Side-chain choices in a minibinder against Commensalibacter TsaE

A protein surface that mixes exposed hydrophobic side chains with many carboxylates poses a chemical problem: a partner has to cover the greasy parts without leaving the acids cut off from both water and countercharge. The target, tRNA threonylcarbamoyladenosine biosynthesis protein TsaE from Commensalibacter, presented such a surface to a helical minibinder of 92 residues. All structures and binding outcomes here were computed, and none was measured.

Target sequence: MIIKMYDLPNLQATNDLAVKISRLIKIGDAILLSGPLGIGKTAFVRSFLRFICEDSEMEVPSPSFTLVQHYESPKFSLYHYDLWRLENEQDLIELDWDDAMEGVVLVEWPERLQDFVPDGALHIDFSLHSDSGRRVVLSGWDERLNLLE

Starting binder sequence: SFEAEQAEARLLEEKLEAGEDAPARLIADAKAALRLLFRIAKVYIRVQKRTDPGSPESQEAKRQYDETMQRMRRVRALQKEARARLDAERRQ

Here is the predicted structure of the unmutated complex.
């Protein structure tokens, strides 16, 4: 059981953490992003995807209405889910979840996954810390968490 | 075919229930089984959407979907057990 905690004083710190994690990602990985609305989950995903897809100006909105957005990188396919509006887990079957699990998934509002929570996922829980800062708690995944400082 | 995917899923489920393979193999087999069961669930959702809700065919498809979900839950539980075994072995 490995747990890591980081204080993120500003957006740049969130961006830097996202890049560090993206360097360790492998095909089949899932990143589950929890925390209140507006806390920085989409900013994390944006930095992650811009780095790994090698496109610093790429638009990465949260797919709050479409529930999923597909991205392609030189190494693998990536899927960004926002499950806030998911009404039941059965609807994931129609959102390419089986194909997504063959690539890399980043999931906002993972509480809606229920029976579909992936084995070995990296859990990132965002919370407020100080007036404008954030705290993240990372858990699960595997020994790669020890490579983060 | 659908029948072939069901047979393969059942075979993987039997291997997982037996638990005799190395933990890394069990984790991989569980992932493969989950992918097949997900596809099987898709078929039953499709049948439900294309048939009248009260028809015997639609009711059977719903029952089969529910059974498939129960199979997925069992496979996930066995995968977690195999993961715990793998983590314990790596601590040695």
């Amino acid at each position: 059981m490995i747990i890591k905690m980081y204080d993120l004083p500003n957006l740049q710190a969130t961006n830097d953490l996202a890049v560090k994690i993206s360097r360790l990602i492998k095909i089949g990985d899932a990143i589950l992003l929890s925390g209140p609305l507006g806390i920085g989950k989409t900013a994390f995903v944006r930095s992650f995807l811009r780095f790994i897809c090698e496109d610093s100006e790429m638009e990465v909105p949260s797919p709050s209405f479409t529930l999923v957005q597909h991205y392609e990188s030189p190494k693998f396919s990536l899927y960004h889910y926002d499950l806030w509006r998911l009404e039941n887990e059965q609807d994931l079957i129609e959102l390419d979840w089986d194909d997504a699990m063959e690539g890399v998934v980043l999931v906002e509002w993972p509480e809606r996954l229920q029976d579909f929570v992936p084995d070995g996922a990296l859990h990132i829980d965002f919370s407020l810390h100080s007036d404008s800062g954030r705290r993240v708690v990372l858990s699960g995944w595997d020994e790669r968490l020890n490579l983060l400082e | 075919s659908f029948e072939a995917e069901q047979a393969e899923a059942r075979l993987l489920e039997e291997k997982l229930e037996a638990g005799e393979d190395a933990p890394a193999r069990l984790i991989a087999d569980a992932k493969a089984a989950l992918r097949l069961l997900f596809r099987i669930a898709k078929v039953y959702i499709r049948v439900q959407k294309r048939t009248d809700p009260g028809s015997p065919e639609s009711q059977e498809a719903k029952r089969q979907y529910d059974e498939t979900m129960q199979r997925m839950r069992r496979v996930r539980a066995l995968q977690k057990e195999a993961r715990a075994r793998l983590d314990a072995e790596r601590r040695q």

Each trial mutated the best design so far and was compared with it. Mutated positions always belong to the binder.

Trial 1 changed E to L at position 5, in the first helix, where the glutamate had no steady contact with the target. Predicted engagement of the target persisted about unchanged, and the mutation was not kept. The leucine also found no lasting partner, which probably explains why the lost charge mattered so little.

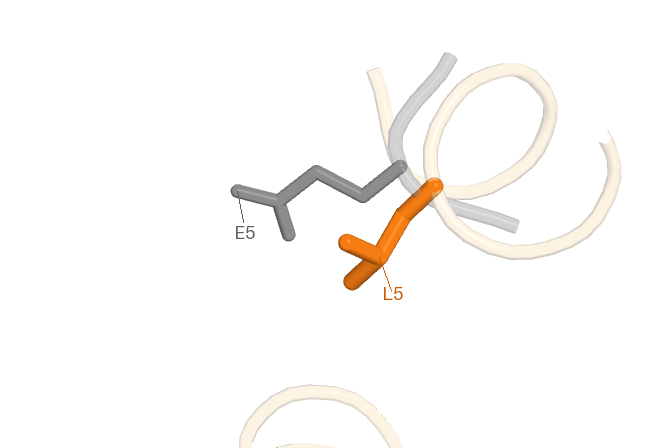
E to L at position 5, with the old side chain gray and the new one orange; target residues, blue in close-ups, are too distant to appear. Only one of the repeated predictions is pictured each time, with dashes for its possible hydrogen bonds; a bond that most other predictions lack is treated as absent in the text.

Trial 2 changed Q to N at position 79, in the third helix, where the glutamine lay against target D119. Computationally, this variant bound less favorably than the start and was dropped. It had no reliable modelled placement. Asparagine keeps the amide but is one methylene shorter, so reach may have mattered.

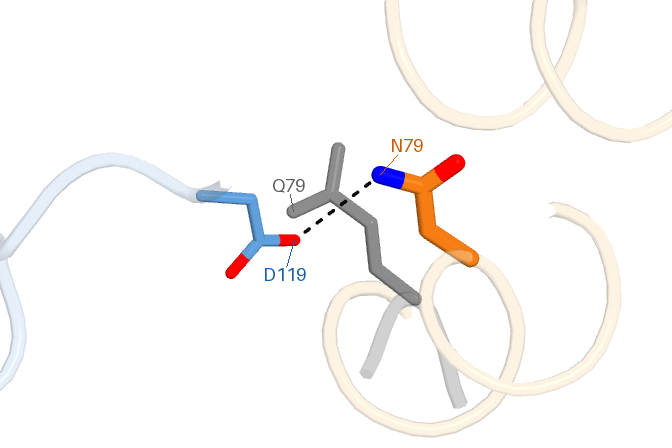
Q to N at position 79, with target D119.

Trial 3 changed F to N at position 38, in the second helix, whose ring rested on target I93, W97, D98 and F116. The complex was predicted to be far less stable, and the phenylalanine stayed. No dependable arrangement of the chains emerged. A small polar amide would probably cover this largely hydrophobic patch poorly.

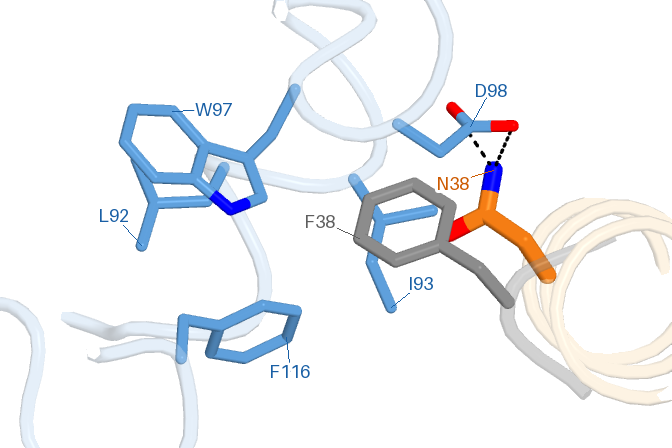
F to N at position 38, with target L92, I93, W97, D98 and F116.

Trial 4 changed Q to R at position 79, replacing the amide beside target D119. According to the model, this likely diminished binding greatly, and it was discarded. An arginine near an aspartate suggests a salt bridge, but the binder could not be placed with confidence. The larger side chain may not have fitted.

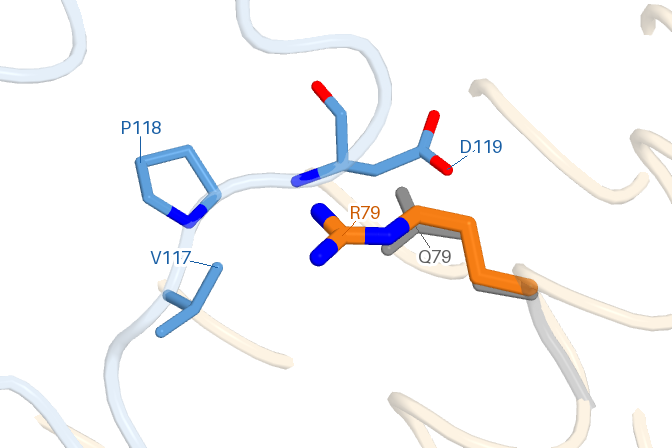
Q to R at position 79, overlaid on the earlier design's pose, with target V117, P118 and D119.

Trial 5 changed R to L at position 39, in the second helix, where the arginine only grazed target D98. The predicted effect on binding was a decrease, so the arginine remained. The variant's contacts were uncertain. Charges attract without close packing, so the arginine may have contributed more than its light contact suggested.

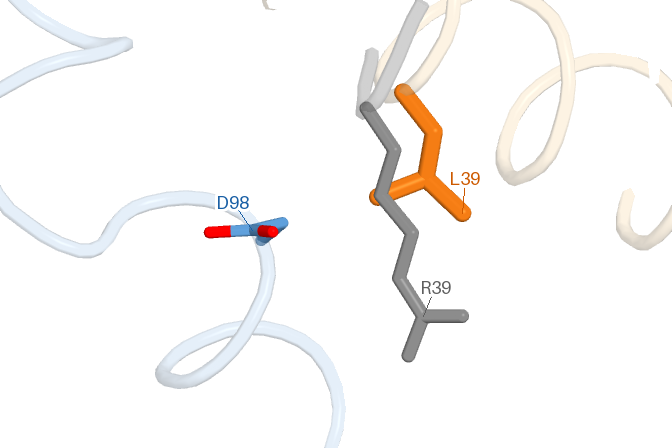
R to L at position 39, with target D98.

Trial 6 changed Y to Q at position 65, in the third helix, where the ring leaned on target Q90 and I93. With glutamine installed, the design was predicted to be a superior binder and became the best design so far. The glutamine only brushed target Q90. Elsewhere, binder M69 gained packing against target Q90 as binder I45 lost it, binder R73 formed a salt bridge with target E89, and binder D87 came near the like-charged target D142. Removing the ring may have let the helices settle differently.

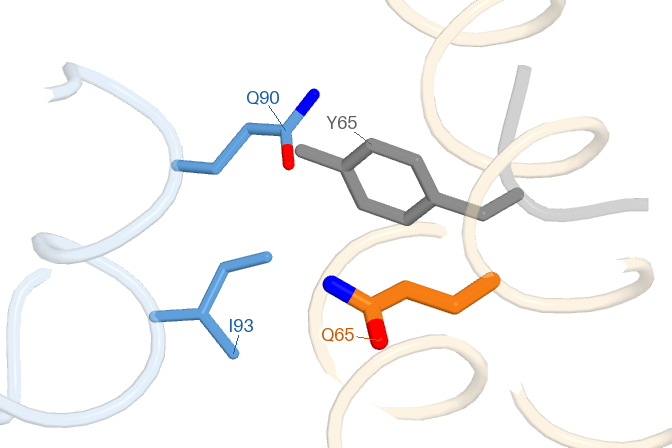
Y to Q at position 65, with target Q90 and I93.

Trial 7 changed R to L at position 35 and K to A at position 42, both in the second helix. The arginine had formed salt bridges with target D99 and E102, while the lysine had paired with target D98 and lain against I93. Predicted engagement waned sharply, and neither mutation was kept. No trustworthy structure resulted. Depriving these acids of their partners was the likely cost, although the share of each mutation is unknown.

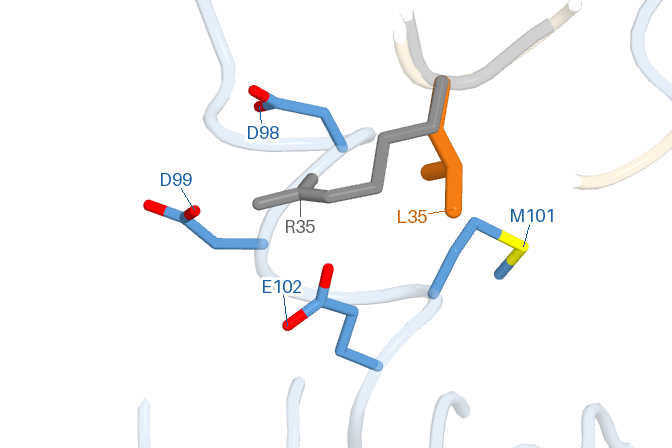
R to L at position 35, overlaid on the earlier design's pose, with target D98, D99, M101 and E102.

Trial 8 changed M to Q at position 69, in the third helix, where the methionine contacted target Q90 and F116. In the computation, the variant bound far less favorably and was set aside. Its position on the target was unresolved. Glutamine is similar in length, which points to polarity as the problem: an amide is harder to bury against a phenyl ring than a thioether is.

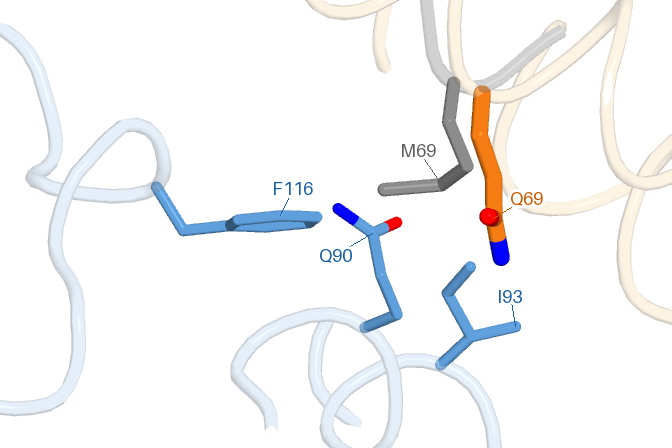
M to Q at position 69, with target Q90, I93 and F116.

Trial 9 changed R to A at position 73 and R to E at position 76, both in the third helix. The former had salt bridges to target E89 and D115, and the latter lightly touched target D115 and F116. The resulting complex was expected to be much less stable, so both arginines stayed. The model gave no firm geometry. Removing two positive charges and adding a negative one probably clashed with this acidic surface, but neither mutation was tested alone.

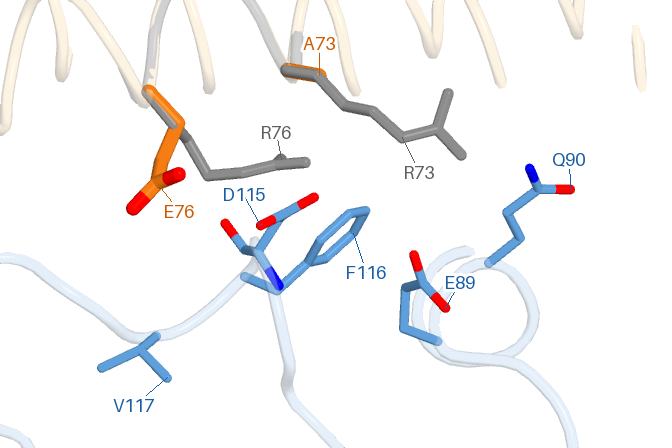
R to A at position 73 and R to E at position 76, overlaid on the earlier design's pose, with target E89, Q90, D115, F116 and V117.

Trial 10 changed A to L at position 41, in the second helix, where the alanine just reached target I93. The model indicated that this likely weakened binding, and it was not adopted. The leucine met target F116, but binder I45 lost its packing with target E94, binder M69 its packing with target Q90, and binder R73 its salt bridge to target E89. The added bulk may have wedged the surfaces apart.

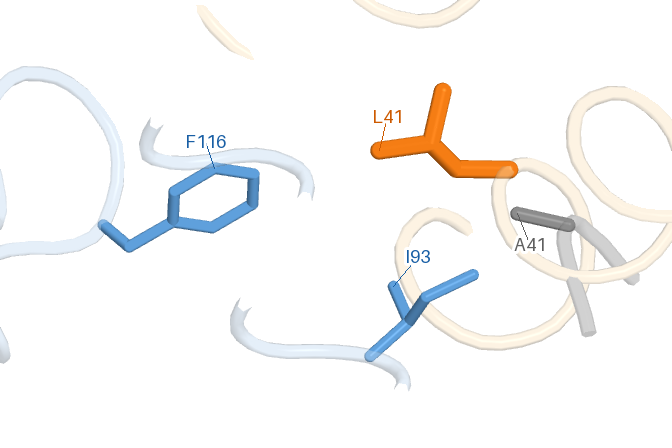
A to L at position 41, with target I93 and F116.

Trial 11 changed R to E at position 10, a first-helix site without steady target contact, and K to R at position 49, where the second-helix lysine paired with target E94. Computed binding showed essentially no change, and the pair was not retained. The glutamate stayed out of the interface and the new arginine kept the salt bridge, suggesting that either cation could serve there.

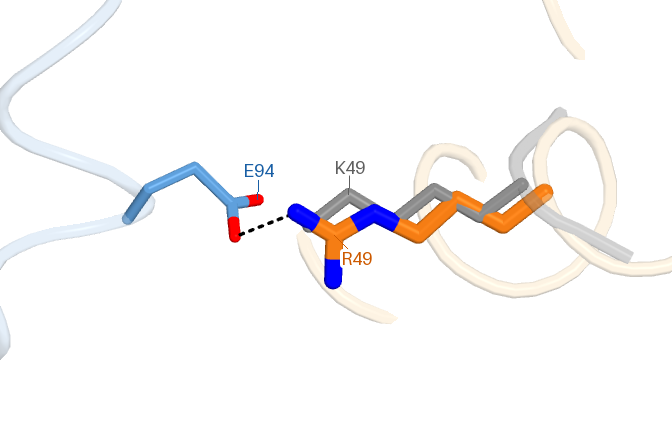
K to R at position 49, with target E94.

Trial 12 changed F to R at position 38, where the ring now sat against target L92, I93, W97, D98 and F116. With arginine in place, the design was predicted to be a far inferior binder and was rejected. No convincing bound structure was obtained. Even with target D98 nearby, burying a charge among hydrophobic residues was probably costly, consistent with the asparagine result.

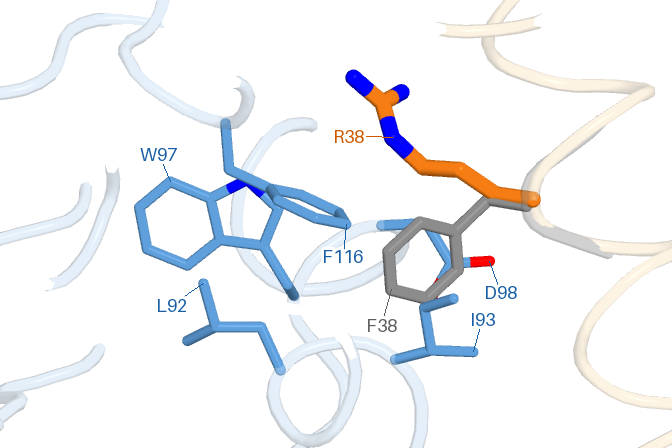
F to R at position 38, with target L92, I93, W97, D98 and F116.

Trial 13 changed Q to K at position 79, which still rested against target D119. Modelled engagement fell steeply, and the glutamine was retained. The new contacts could not be established. As with arginine, a charge complementary to the aspartate was apparently not enough to replace the glutamine.

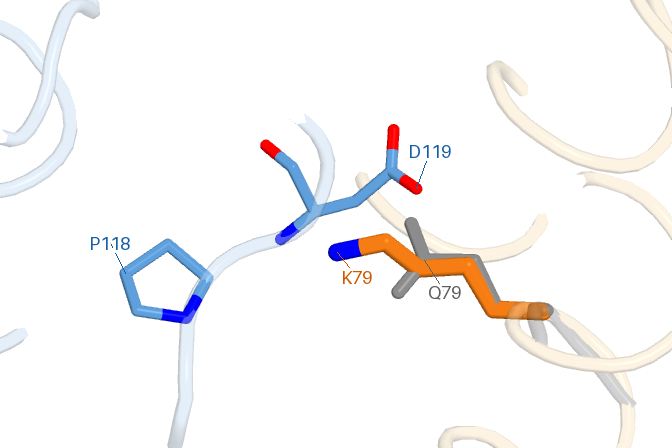
Q to K at position 79, overlaid on the earlier design's pose, with target P118 and D119.

Trial 14 changed Q to Y at position 79, exchanging the same neighbor of target D119 for an aromatic residue. This variant was computed to bind much less favorably and was dropped. It too lacked a reliable placement. With shorter, cationic and aromatic replacements all faring worse, the site plausibly suited glutamine's particular length and neutral amide.

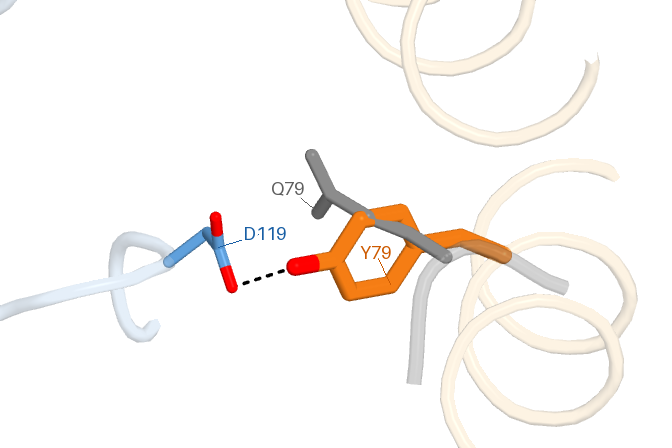
Q to Y at position 79, with target D119.

Trial 15 changed I to K at position 27 and F to V at position 38, both in the second helix. The isoleucine had skimmed target D119, and the ring had covered the patch around target W97. The complex was predicted to be about as stable as before, so the best design so far stood. The valine reached only target I93 and D98, while the lysine formed a salt bridge with target D119. Binder K31 gained a hydrogen bond to the backbone of target G28, and binder R35 and R39 settled against target M101 and D98, respectively. These gains may have offset the reduced hydrophobic cover.

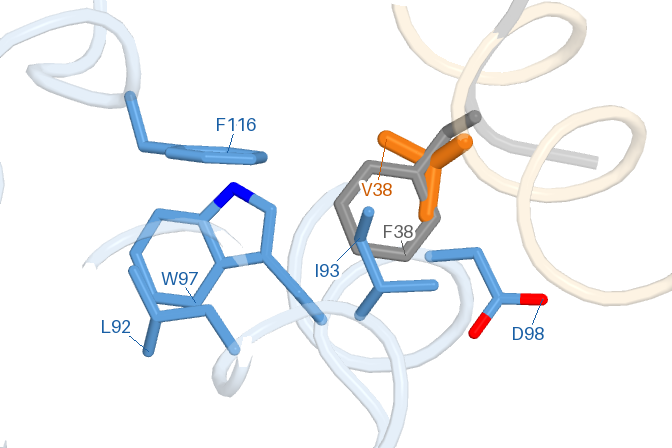
F to V at position 38, with target L92, I93, W97, D98 and F116.

Trial 16 changed M to N at position 72, in the third helix, where the methionine pressed against target F116. By the model's account, this likely enhanced binding greatly, and the variant became the best design so far. The asparagine hardly met target F116. Binder K31 gained a hydrogen bond to the backbone of target G28, binder R35 came to rest on target D98, and binder F38 traded target D98 for M101. Binder R73 lost its salt bridges to target E89 and D115. A shorter side chain may have allowed better seating, but these mixed changes do not explain the size of the gain.

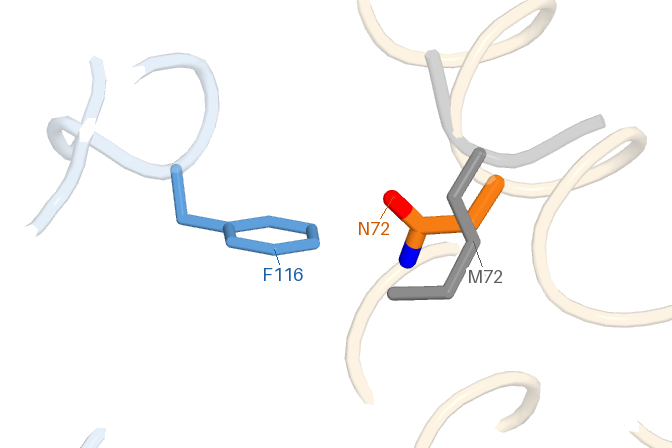
M to N at position 72, with target F116.

Trial 17 changed F to L at position 38 and N to L at position 72. The ring had contacted target L92, I93, W97, M101 and F116, and the asparagine had been at the fringe of target F116. The predicted effect was an increase in binding, and both mutations were carried forward. Binder L38 nestled against target W97, D98 and F116, while binder L72 only grazed target D115. Hydrogen bonds formed from binder Q65 to target Q90 and from binder R76 to the backbone of target V117, and binder R73 regained its salt bridge to target D115. Packing was lost between binder M69 and target I93, and between binder R76 and target F116. The new polar contacts may account for the improvement, which cannot be assigned to either leucine alone.

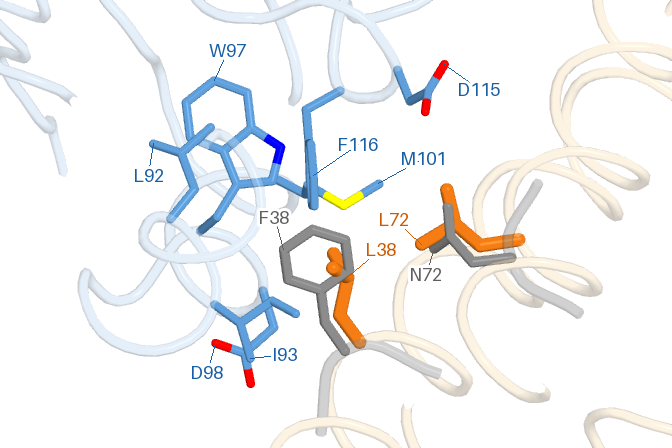
F to L at position 38 and N to L at position 72, with target L92, I93, W97, D98, M101, D115 and F116.

Trial 18 changed Q to F at position 65, whose amide hydrogen-bonded to target Q90, and V to A at position 75, a third-helix site with no steady target contact. With both installed, the design was predicted to be a roughly equivalent binder, and neither was kept. The ring lay against target Q90 and I93, binder M69 regained target I93, and the alanine made no lasting contact. Added packing may have balanced the lost hydrogen bond.

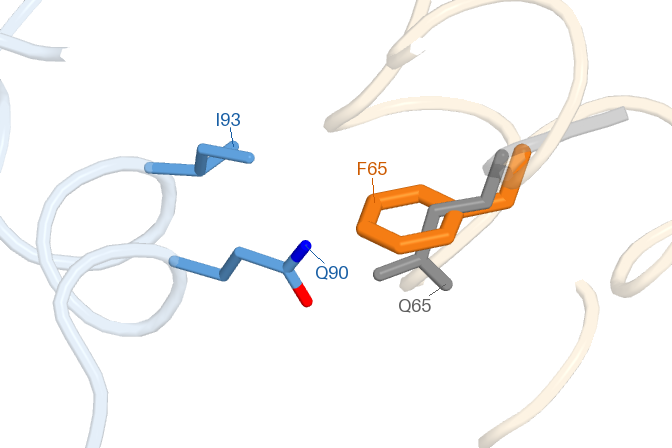
Q to F at position 65, with target Q90 and I93.

The best design overall came from trial 17. It differed from the start by F to L at position 38, Y to Q at position 65 and M to L at position 72, and it was predicted to bind far better, with a confidently modelled interface.

Final binder sequence: SFEAEQAEARLLEEKLEAGEDAPARLIADAKAALRLLLRIAKVYIRVQKRTDPGSPESQEAKRQQDETMQRLRRVRALQKEARARLDAERRQ

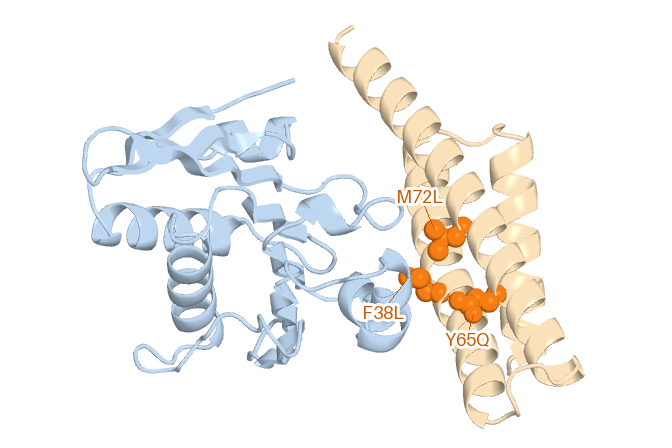
The whole final complex, with the target pale blue, the binder pale orange and the side chains that differ from the start as orange spheres.

The predictions favored a hydrophobic center bordered by positive charges, presented on the binder's second and third helices. Position 38 needed a nonpolar side chain for the patch around target W97 and F116. Phenylalanine served, as did leucine and valine, each tried alongside another mutation, whereas asparagine and arginine did not. Position 69 favored methionine over glutamine. Around that center, binder R35 paired with target E102, binder R39 and K42 with target D98, lysine or arginine at position 49 with target E94, binder R73 with target D115, and binder R83 with target D119. Binder K31 and R76 hydrogen-bonded to the target backbone. Of these cations, only R39 was replaced on its own, and K31 and R83 were never varied.

The predictions also favored glutamine at position 79 and alanine over leucine at position 41. Position 65 did better with glutamine than tyrosine, although phenylalanine was tolerated in a later pair. Position 72 did well with asparagine or, alongside binder L38, leucine, neither of which pressed on the target. The changes to avoid were polar groups at positions 38 and 69, loss of the cations facing the target's acids, extra bulk at position 41, and a positive charge at position 79, however inviting the neighboring aspartate looked.